# Mutating an antibody Fv against a nuclear transport factor 2 family protein

The target, a nuclear transport factor 2 family protein from Actinomycetes (possibly one domain of it): MTDAELVRRYVDIYNSGDAAALGVFYAADVVLVDPMSPEPMKGREAVLATASAFRRAFPDMLWTLTGDPVVGSGAIAWELHATGTMTGPMPGPDGEILATGKPFAVDMAIFWTLGTGDLIVEECAYFDSTGMLAQLGLMG

The starting Fv: VH: QVQLQQSGPELVKPGASVKISCKASGYTYLMDYANWVKQRPGQGLEWIGRILLLNGEINYSEKFKGKATLTADKSSSTAYMHLSSLTSVDSAVYFCARLFLALFSKDFKVYWGQGTSVTVSS VL: DILLTQSPAILSVSPGERVSLSCRASQSVDNYLHWYQQRTNGSPRPLIKYASTLASGIPSRFSGSGSGTDFTLNINSVESEDIADYFCQQAKNGIYTFGAGTKLELK

Modelled complex:
Amino acid sequence: MTDAELVRRYVDIYNSGDAAALGVFYAADVVLVDPMSPEPMKGREAVLATASAFRRAFPDMLWTLTGDPVVGSGAIAWELHATGTMTGPMPGPDGEILATGKPFAVDMAIFWTLGTGDLIVEECAYFDSTGMLAQLGLMG
Amino acid sequence: QVQLQQSGPELVKPGASVKISCKASGYTYLMDYANWVKQRPGQGLEWIGRILLLNGEINYSEKFKGKATLTADKSSSTAYMHLSSLTSVDSAVYFCARLFLALFSKDFKVYWGQGTSVTVSS
Amino acid sequence: DILLTQSPAILSVSPGERVSLSCRASQSVDNYLHWYQQRTNGSPRPLIKYASTLASGIPSRFSGSGSGTDFTLNINSVESEDIADYFCQQAKNGIYTFGAGTKLELK
């Protein structure tokens, strides 16, 4: 499977709404770094739980590739446009944060480090999380 | 790593007010809940209230309504608690606990300040 | 407010023993229950998040279980550095409470 095919397959599964199916791409000990978490998340199960929480909050979430991946030895960088409407709840410190019904659109960059068997051992995501929260009406 | 610095000890007379601070430095985060917790000598922890620095949203424990007022300065990453009409039962160590919430996951990171001693003497 | 009852109030143990600390809520807090350790003259230190998730930097001898109203903190082989007060805290619905604590001490 080429690196470009890997990204397309990942996006297709992501857009299917089956977050658990993304597990085939990740190493068991994968590390996720993104602006949505104050510390790196560790482990395949934690990464899949995050994807599931996104899908629950945004049942209509759609990722669209915005260019060809940039590939290097054991690394893939790729960009996408993400859209969704907050019609479901998300986790909060006191229980669930209720749906706002508001849409968001954000551009993202994703960097993968691949290990044995072309499994993702590190994923770093970059996007404007402040802007996303503002669009969703979560900044007050 | 995040470092929290609370303001120094306060020695005050009954009926006075005090304002204590909690500044975060190093790395800070968008979803930052500043909690305040009271601990009298030899006693457990009592939650006073919290403020979300991002938008100023506050929740108070019913026991501390009218006693504590929470404010924050988002630009300096500093939370404040004002305690009014102090009496001997207000003598305690007051902790700041900053909770940084991950979005769309179960995770958070909490950091505790060193505590601020408030002594009300008559 | 949701009341948290911790038991026992004091637990005396020898190094290497397994211990279990109880926290019971007056009404369901789902999994919004956290555990903290506080050594003498120290600030509280997070141990367990959401009933069962180990906080960053906490040794694997600590574990948590439970949901709803009944929660347990376990230390599977107590070390001398574990001598401290242990507090549970509920975080449901934006009004938090702490249990009164369990003091863990050496025999």

Numbering is sequential along each chain. Antibody residues are marked heavy or light, and unmarked residues belong to the target. All structures and effects on binding are computed predictions, not measurements.

The site consists largely of loops. The heavy chain meets the P35–E39 loop and reaches hydrophobic helix residues, including F54 and L133. The light chain faces the loop around P93 and D94, where heavy R50 adds a salt bridge to D94. Each variant is built on, and compared with, the best design so far, called the parent.

## Heavy Y29M and light A91Y/K92R

Heavy Y29 lies along P35–P38 and hydrogen-bonds to the backbone of P35, M36 and S37. Light A91 and light K92 only graze the D94 loop.

Predicted affinity falls sharply, and no reliable pose emerges. Methionine lacks the tyrosine's ring and hydroxyl, a plausible cause, but the light mutations may also contribute.

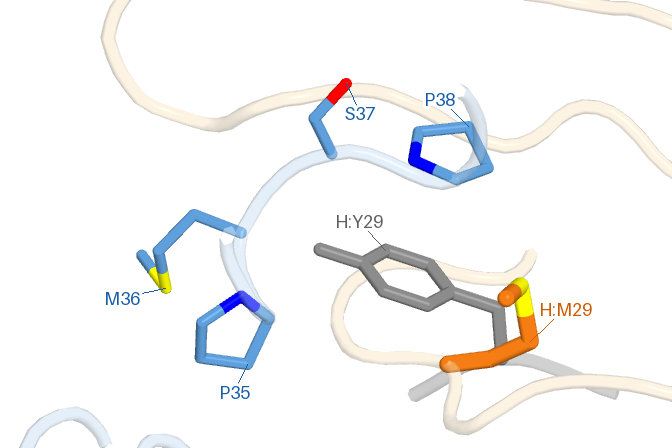
Heavy Y29M beside P35, M36, S37 and P38, with the old side chain gray, the new one orange and target residues blue. Dashes in these pictures mark polar contacts in a single prediction; the text counts only contacts that most of the models share.

## Heavy Y27R and light G94R/Y96L

Heavy Y27 rests on P38. Light Y96 packs against D94 and hydrogen-bonds to it, while light G94 hardly reaches it.

This variant is predicted to bind far worse and cannot be placed confidently. Leucine cannot donate a hydrogen bond to D94, which may account for part of the loss.

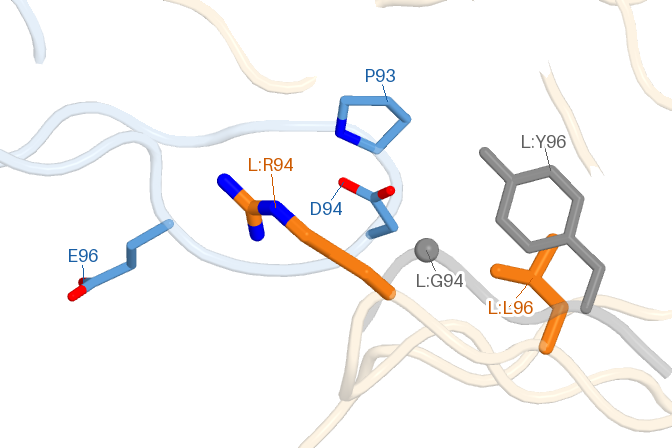
Light Y96L and light G94R near P93, D94 and E96.

## Heavy M31F/L103F/S105L

Heavy M31 brushes L133, and heavy S105 skims M41, T50 and P91. Heavy L103 contacts M36 and L133 and shares a backbone hydrogen bond with M36.

The combination is expected to enhance affinity greatly and becomes the parent. Heavy F31 now packs against L133, heavy F103 adds L138 while retaining the backbone bond, and heavy L105 meets M41 and T50. Nearby, heavy F104 gains I97 and L138. Fuller coverage of this greasy surface probably outweighs a few contacts lost from CDR-H1, though no single mutation can take the credit.

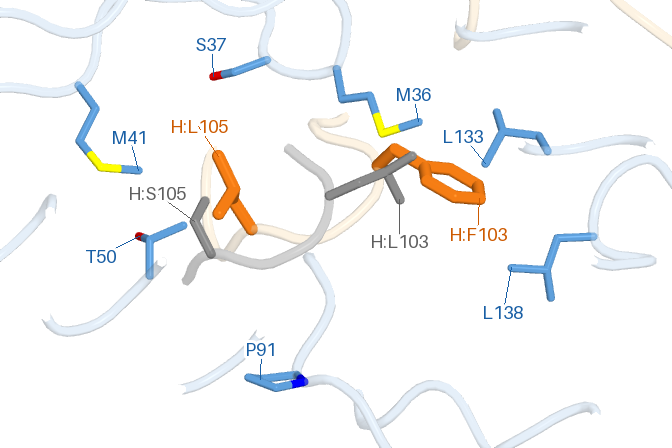
Heavy L103F/S105L among M36, S37, M41, T50, P91, L133 and L138.

## Light A91N

Light A91, in CDR-L3, makes only glancing contact with D94.

Predicted affinity drops steeply, leaving no dependable pose. So faint a contact does not explain this; perhaps a larger, polar side chain does not fit here.

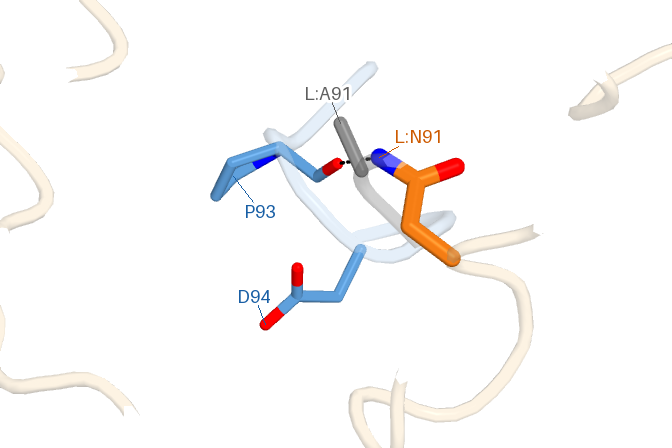
Light A91N near P93 and D94.

## Heavy F103M

Heavy F103 touches M36, L133 and L138 and bonds to the M36 backbone.

Predicted affinity is essentially unchanged, so the parent stays. Methionine keeps the backbone bond and both leucine contacts, trading packing against M36 for I97. A flexible hydrophobic side chain apparently serves as well as the ring.

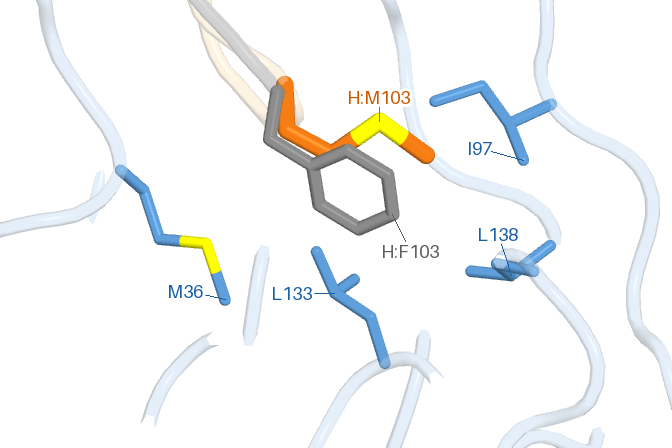
Heavy F103M with M36, I97, L133 and L138.

## Heavy Y29F

In this parent, heavy Y29 leans on S37 and P38 and hydrogen-bonds to the backbone of M36 and S37.

The mutation is expected to reduce affinity severely, and the model finds no convincing pose. Only the hydroxyl is removed, suggesting that its bonds to the loop backbone anchor CDR-H1.

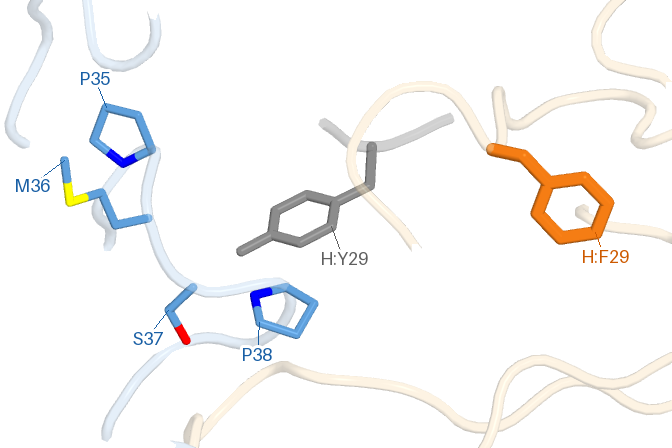
Heavy Y29F, laid onto the parent's pose, beside P35, M36, S37 and P38.

## Light G94K

Light G94 sits just within reach of the target's D94.

Predicted affinity rises, and this variant becomes the parent. The lysine still only grazes D94, with no salt bridge. Elsewhere, heavy Y29 and heavy F31 gain packing against M36, while some CDR-H3 contacts lapse. Longer-range attraction to the acidic loop may help, but the contacts offer no clear explanation.

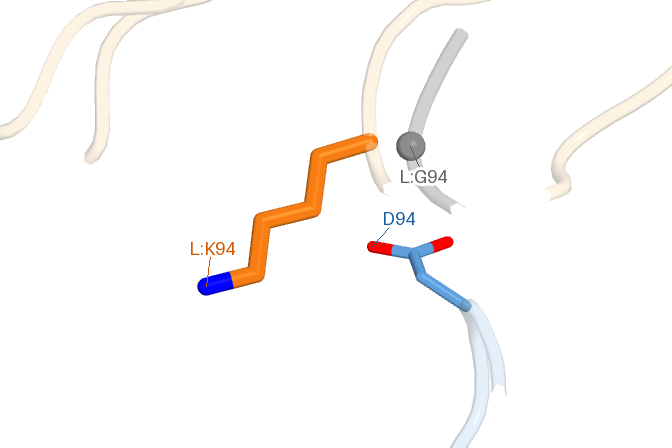
Light G94K near the target's D94.

## Heavy L54M/F100L/L105Q

Heavy L54 contacts T130 and M139, heavy F100 brushes P38, and heavy L105 rests on T50.

The variant is predicted to bind worse. In a shifted pose, heavy M54 bonds to the G140 backbone, heavy Q105 bonds to S37, and heavy L100 has no stable contact. Heavy Y29 loses its bonds to M36 and S37, which the new ones seemingly fail to replace.

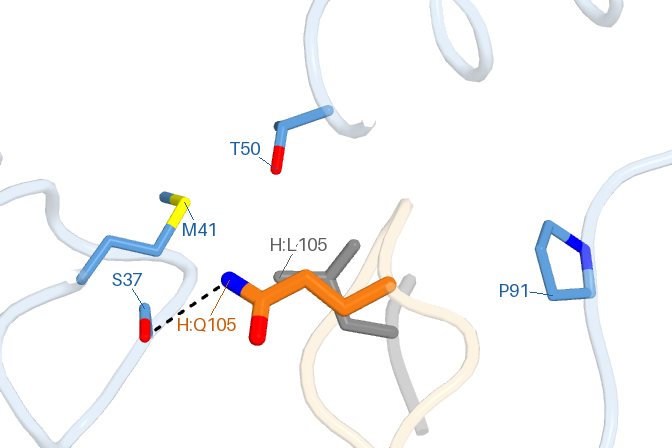
Heavy L105Q with S37, M41, T50 and P91.

## Heavy N55A/L101E/F104L

Heavy N55 skims G140, and heavy L101 lies against P93. Heavy F104 nestles among M36, F54, M90, I97, L133 and L138.

A large fall in predicted affinity follows, with no trustworthy pose. Shrinking the side chain in that hydrophobic pocket and placing a charge against proline could both be costly.

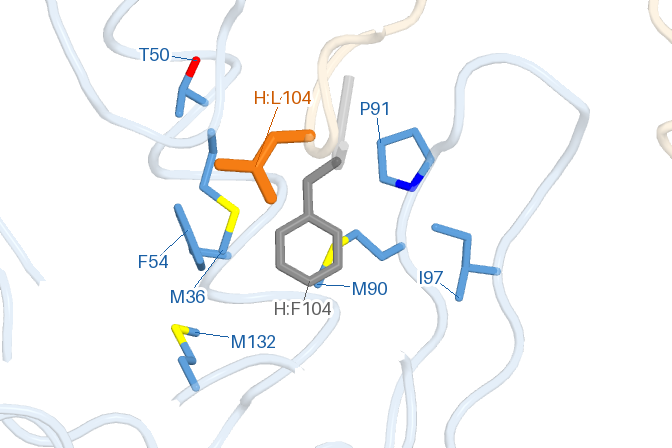
Heavy F104L among M36, T50, F54, M90, P91, I97 and M132.

## Heavy F103L/K109T and light K94G

Heavy F103 bonds to the M36 backbone and contacts M36, I97, L133 and L138. Heavy K109 grazes P38 and E39, as light K94 does D94.

Together, these mutations are expected to reduce affinity greatly. Heavy L103 keeps I97 and L133 but loses L138 and both interactions with M36, while heavy T109 settles on P38. Two mutations restore starting residues, so the loss may partly reflect undoing earlier gains.

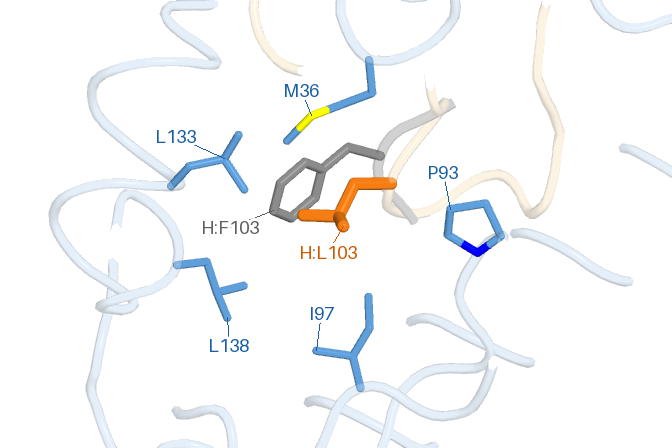
Heavy F103L with M36, P93, I97, L133 and L138.

## Heavy F104W

Heavy F104 occupies the pocket lined by M36, F54, M90, I97, L133 and L138.

Predicted affinity falls. Tryptophan keeps M36, F54 and M90 but gives up I97, L133 and L138, suggesting that the pocket rewards shape more than bulk.

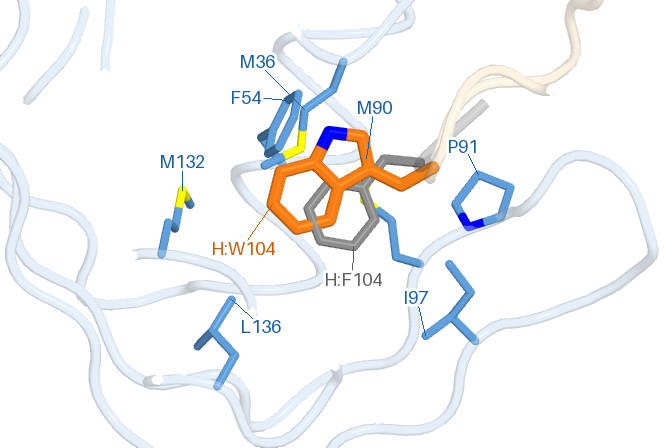
Heavy F104W among M36, F54, M90, P91, I97, M132 and L136.

## Heavy L54G/F104L and light Y50L

Heavy L54 touches T130 and M139, and heavy F104 fills its pocket. Light Y50 packs against P93 and hydrogen-bonds to its backbone.

This design is predicted to bind much worse. Heavy G54 and light L50 make no lasting contact, and heavy L104 reaches only M41 and F54. The pose shifts, and heavy Y29 loses its bonds to the loop backbone. Several anchors probably weaken at once.

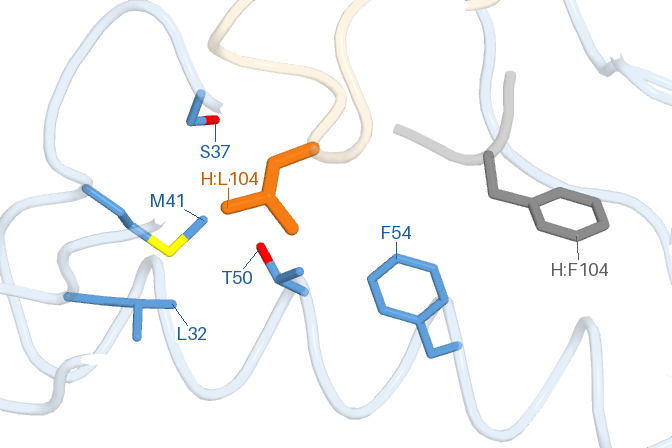
Heavy F104L, with the parent laid onto the new pose, near L32, S37, M41, T50 and F54.

## Heavy L30D/A102S/L105S

Heavy L30 rests on T130, heavy A102 on P38 and heavy L105 on T50.

The set is expected to enhance affinity and is carried forward as the parent. Heavy D30 keeps T130, heavy S102 touches the target only faintly, and the restored heavy S105 forms a backbone-to-backbone hydrogen bond with P91. Heavy F104 gains F58 and L136, although heavy Y29 loses its bond to S37. The smaller residue at heavy 105 may let CDR-H3 seat better, but its effect is not isolated.

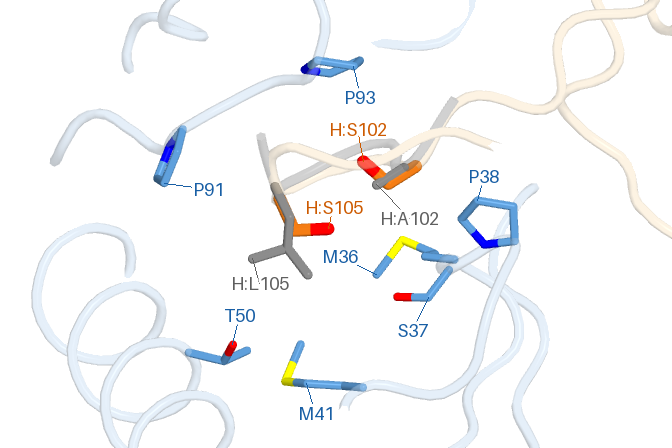
Heavy A102S/L105S among M36, S37, P38, M41, T50, P91 and P93.

## Light Y50V

Light Y50, in CDR-L2, holds P93 through packing and a hydrogen bond to its backbone.

Predicted affinity falls a long way, and no pose is reliable. Valine, like the leucine tried earlier, offers neither a ring nor a hydroxyl, so it likely cannot hold this loop.

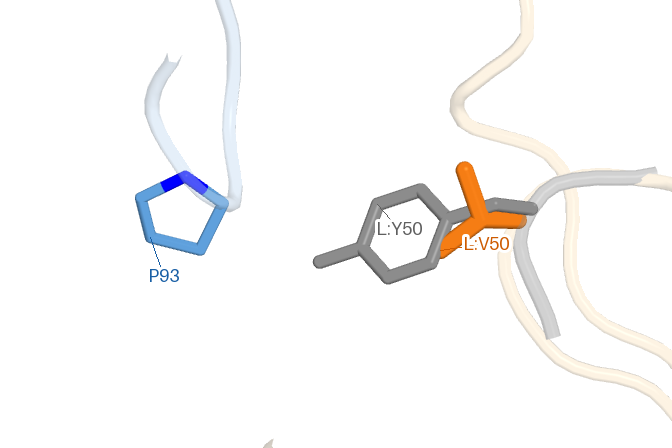
Light Y50V, laid onto the parent's pose, beside P93.

## Heavy Y29L/N55L/F104I

Heavy Y29 lies along M36–P38 and bonds to the M36 backbone, while heavy N55 brushes M139 and G140. The pocket around heavy F104 now includes F58, M86 and L136.

Far worse binding is predicted, with no confident placement. Losing two aromatic anchors is the likely reason, though the mutations cannot be separated.

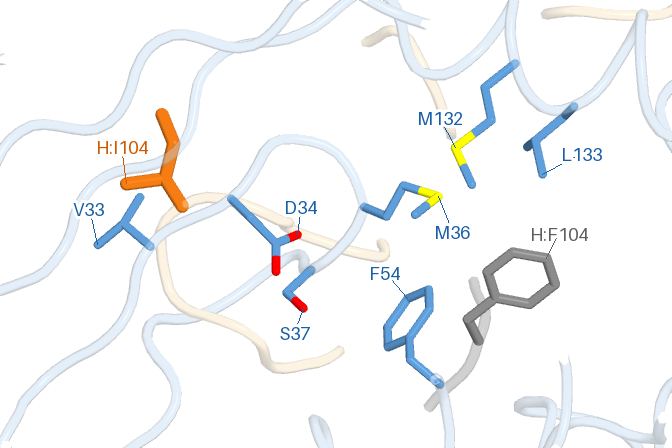
Heavy F104I, laid onto the parent's pose, near V33, D34, M36, S37, F54, M132 and L133.

## The final design

The best design carries heavy L30D/M31F/A102S/L103F and light G94K, with heavy 105 back at serine. It has a confidently modelled interface and is predicted to bind far better than the start.

Its sequence: VH: QVQLQQSGPELVKPGASVKISCKASGYTYDFDYANWVKQRPGQGLEWIGRILLLNGEINYSEKFKGKATLTADKSSSTAYMHLSSLTSVDSAVYFCARLFLSFFSKDFKVYWGQGTSVTVSS VL: DILLTQSPAILSVSPGERVSLSCRASQSVDNYLHWYQQRTNGSPRPLIKYASTLASGIPSRFSGSGSGTDFTLNINSVESEDIADYFCQQAKNKIYTFGAGTKLELK

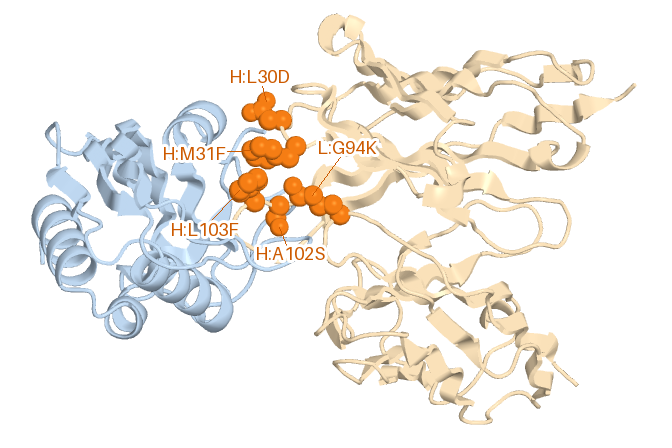
The final complex, with the target pale blue, the antibody pale orange and side chains that differ from the start as orange spheres.

## What this target wants

The predictions favor hydrophobic packing flanked by hydrogen bonds to the target's loops. Phenylalanine suits heavy 104, in the pocket around M36, F54 and M90, while heavy 103 accepts phenylalanine or methionine against L133 and L138. Heavy F31 extends this patch, though it is supported only in combination, as are heavy D30, heavy S102 and heavy S105.

At the loops, the models favor tyrosine at heavy 29 for the M36 backbone and at light 50 for P93. Light Y96 and heavy R50 engage D94, and lysine is preferred to glycine at nearby light 94. Heavy K109 and light K49 pair with E39.

The predictions argue against removing the anchoring tyrosines, putting asparagine at light 91, or putting tryptophan at heavy 104. Smaller aliphatic residues at heavy 104 also fare badly, though always alongside other mutations.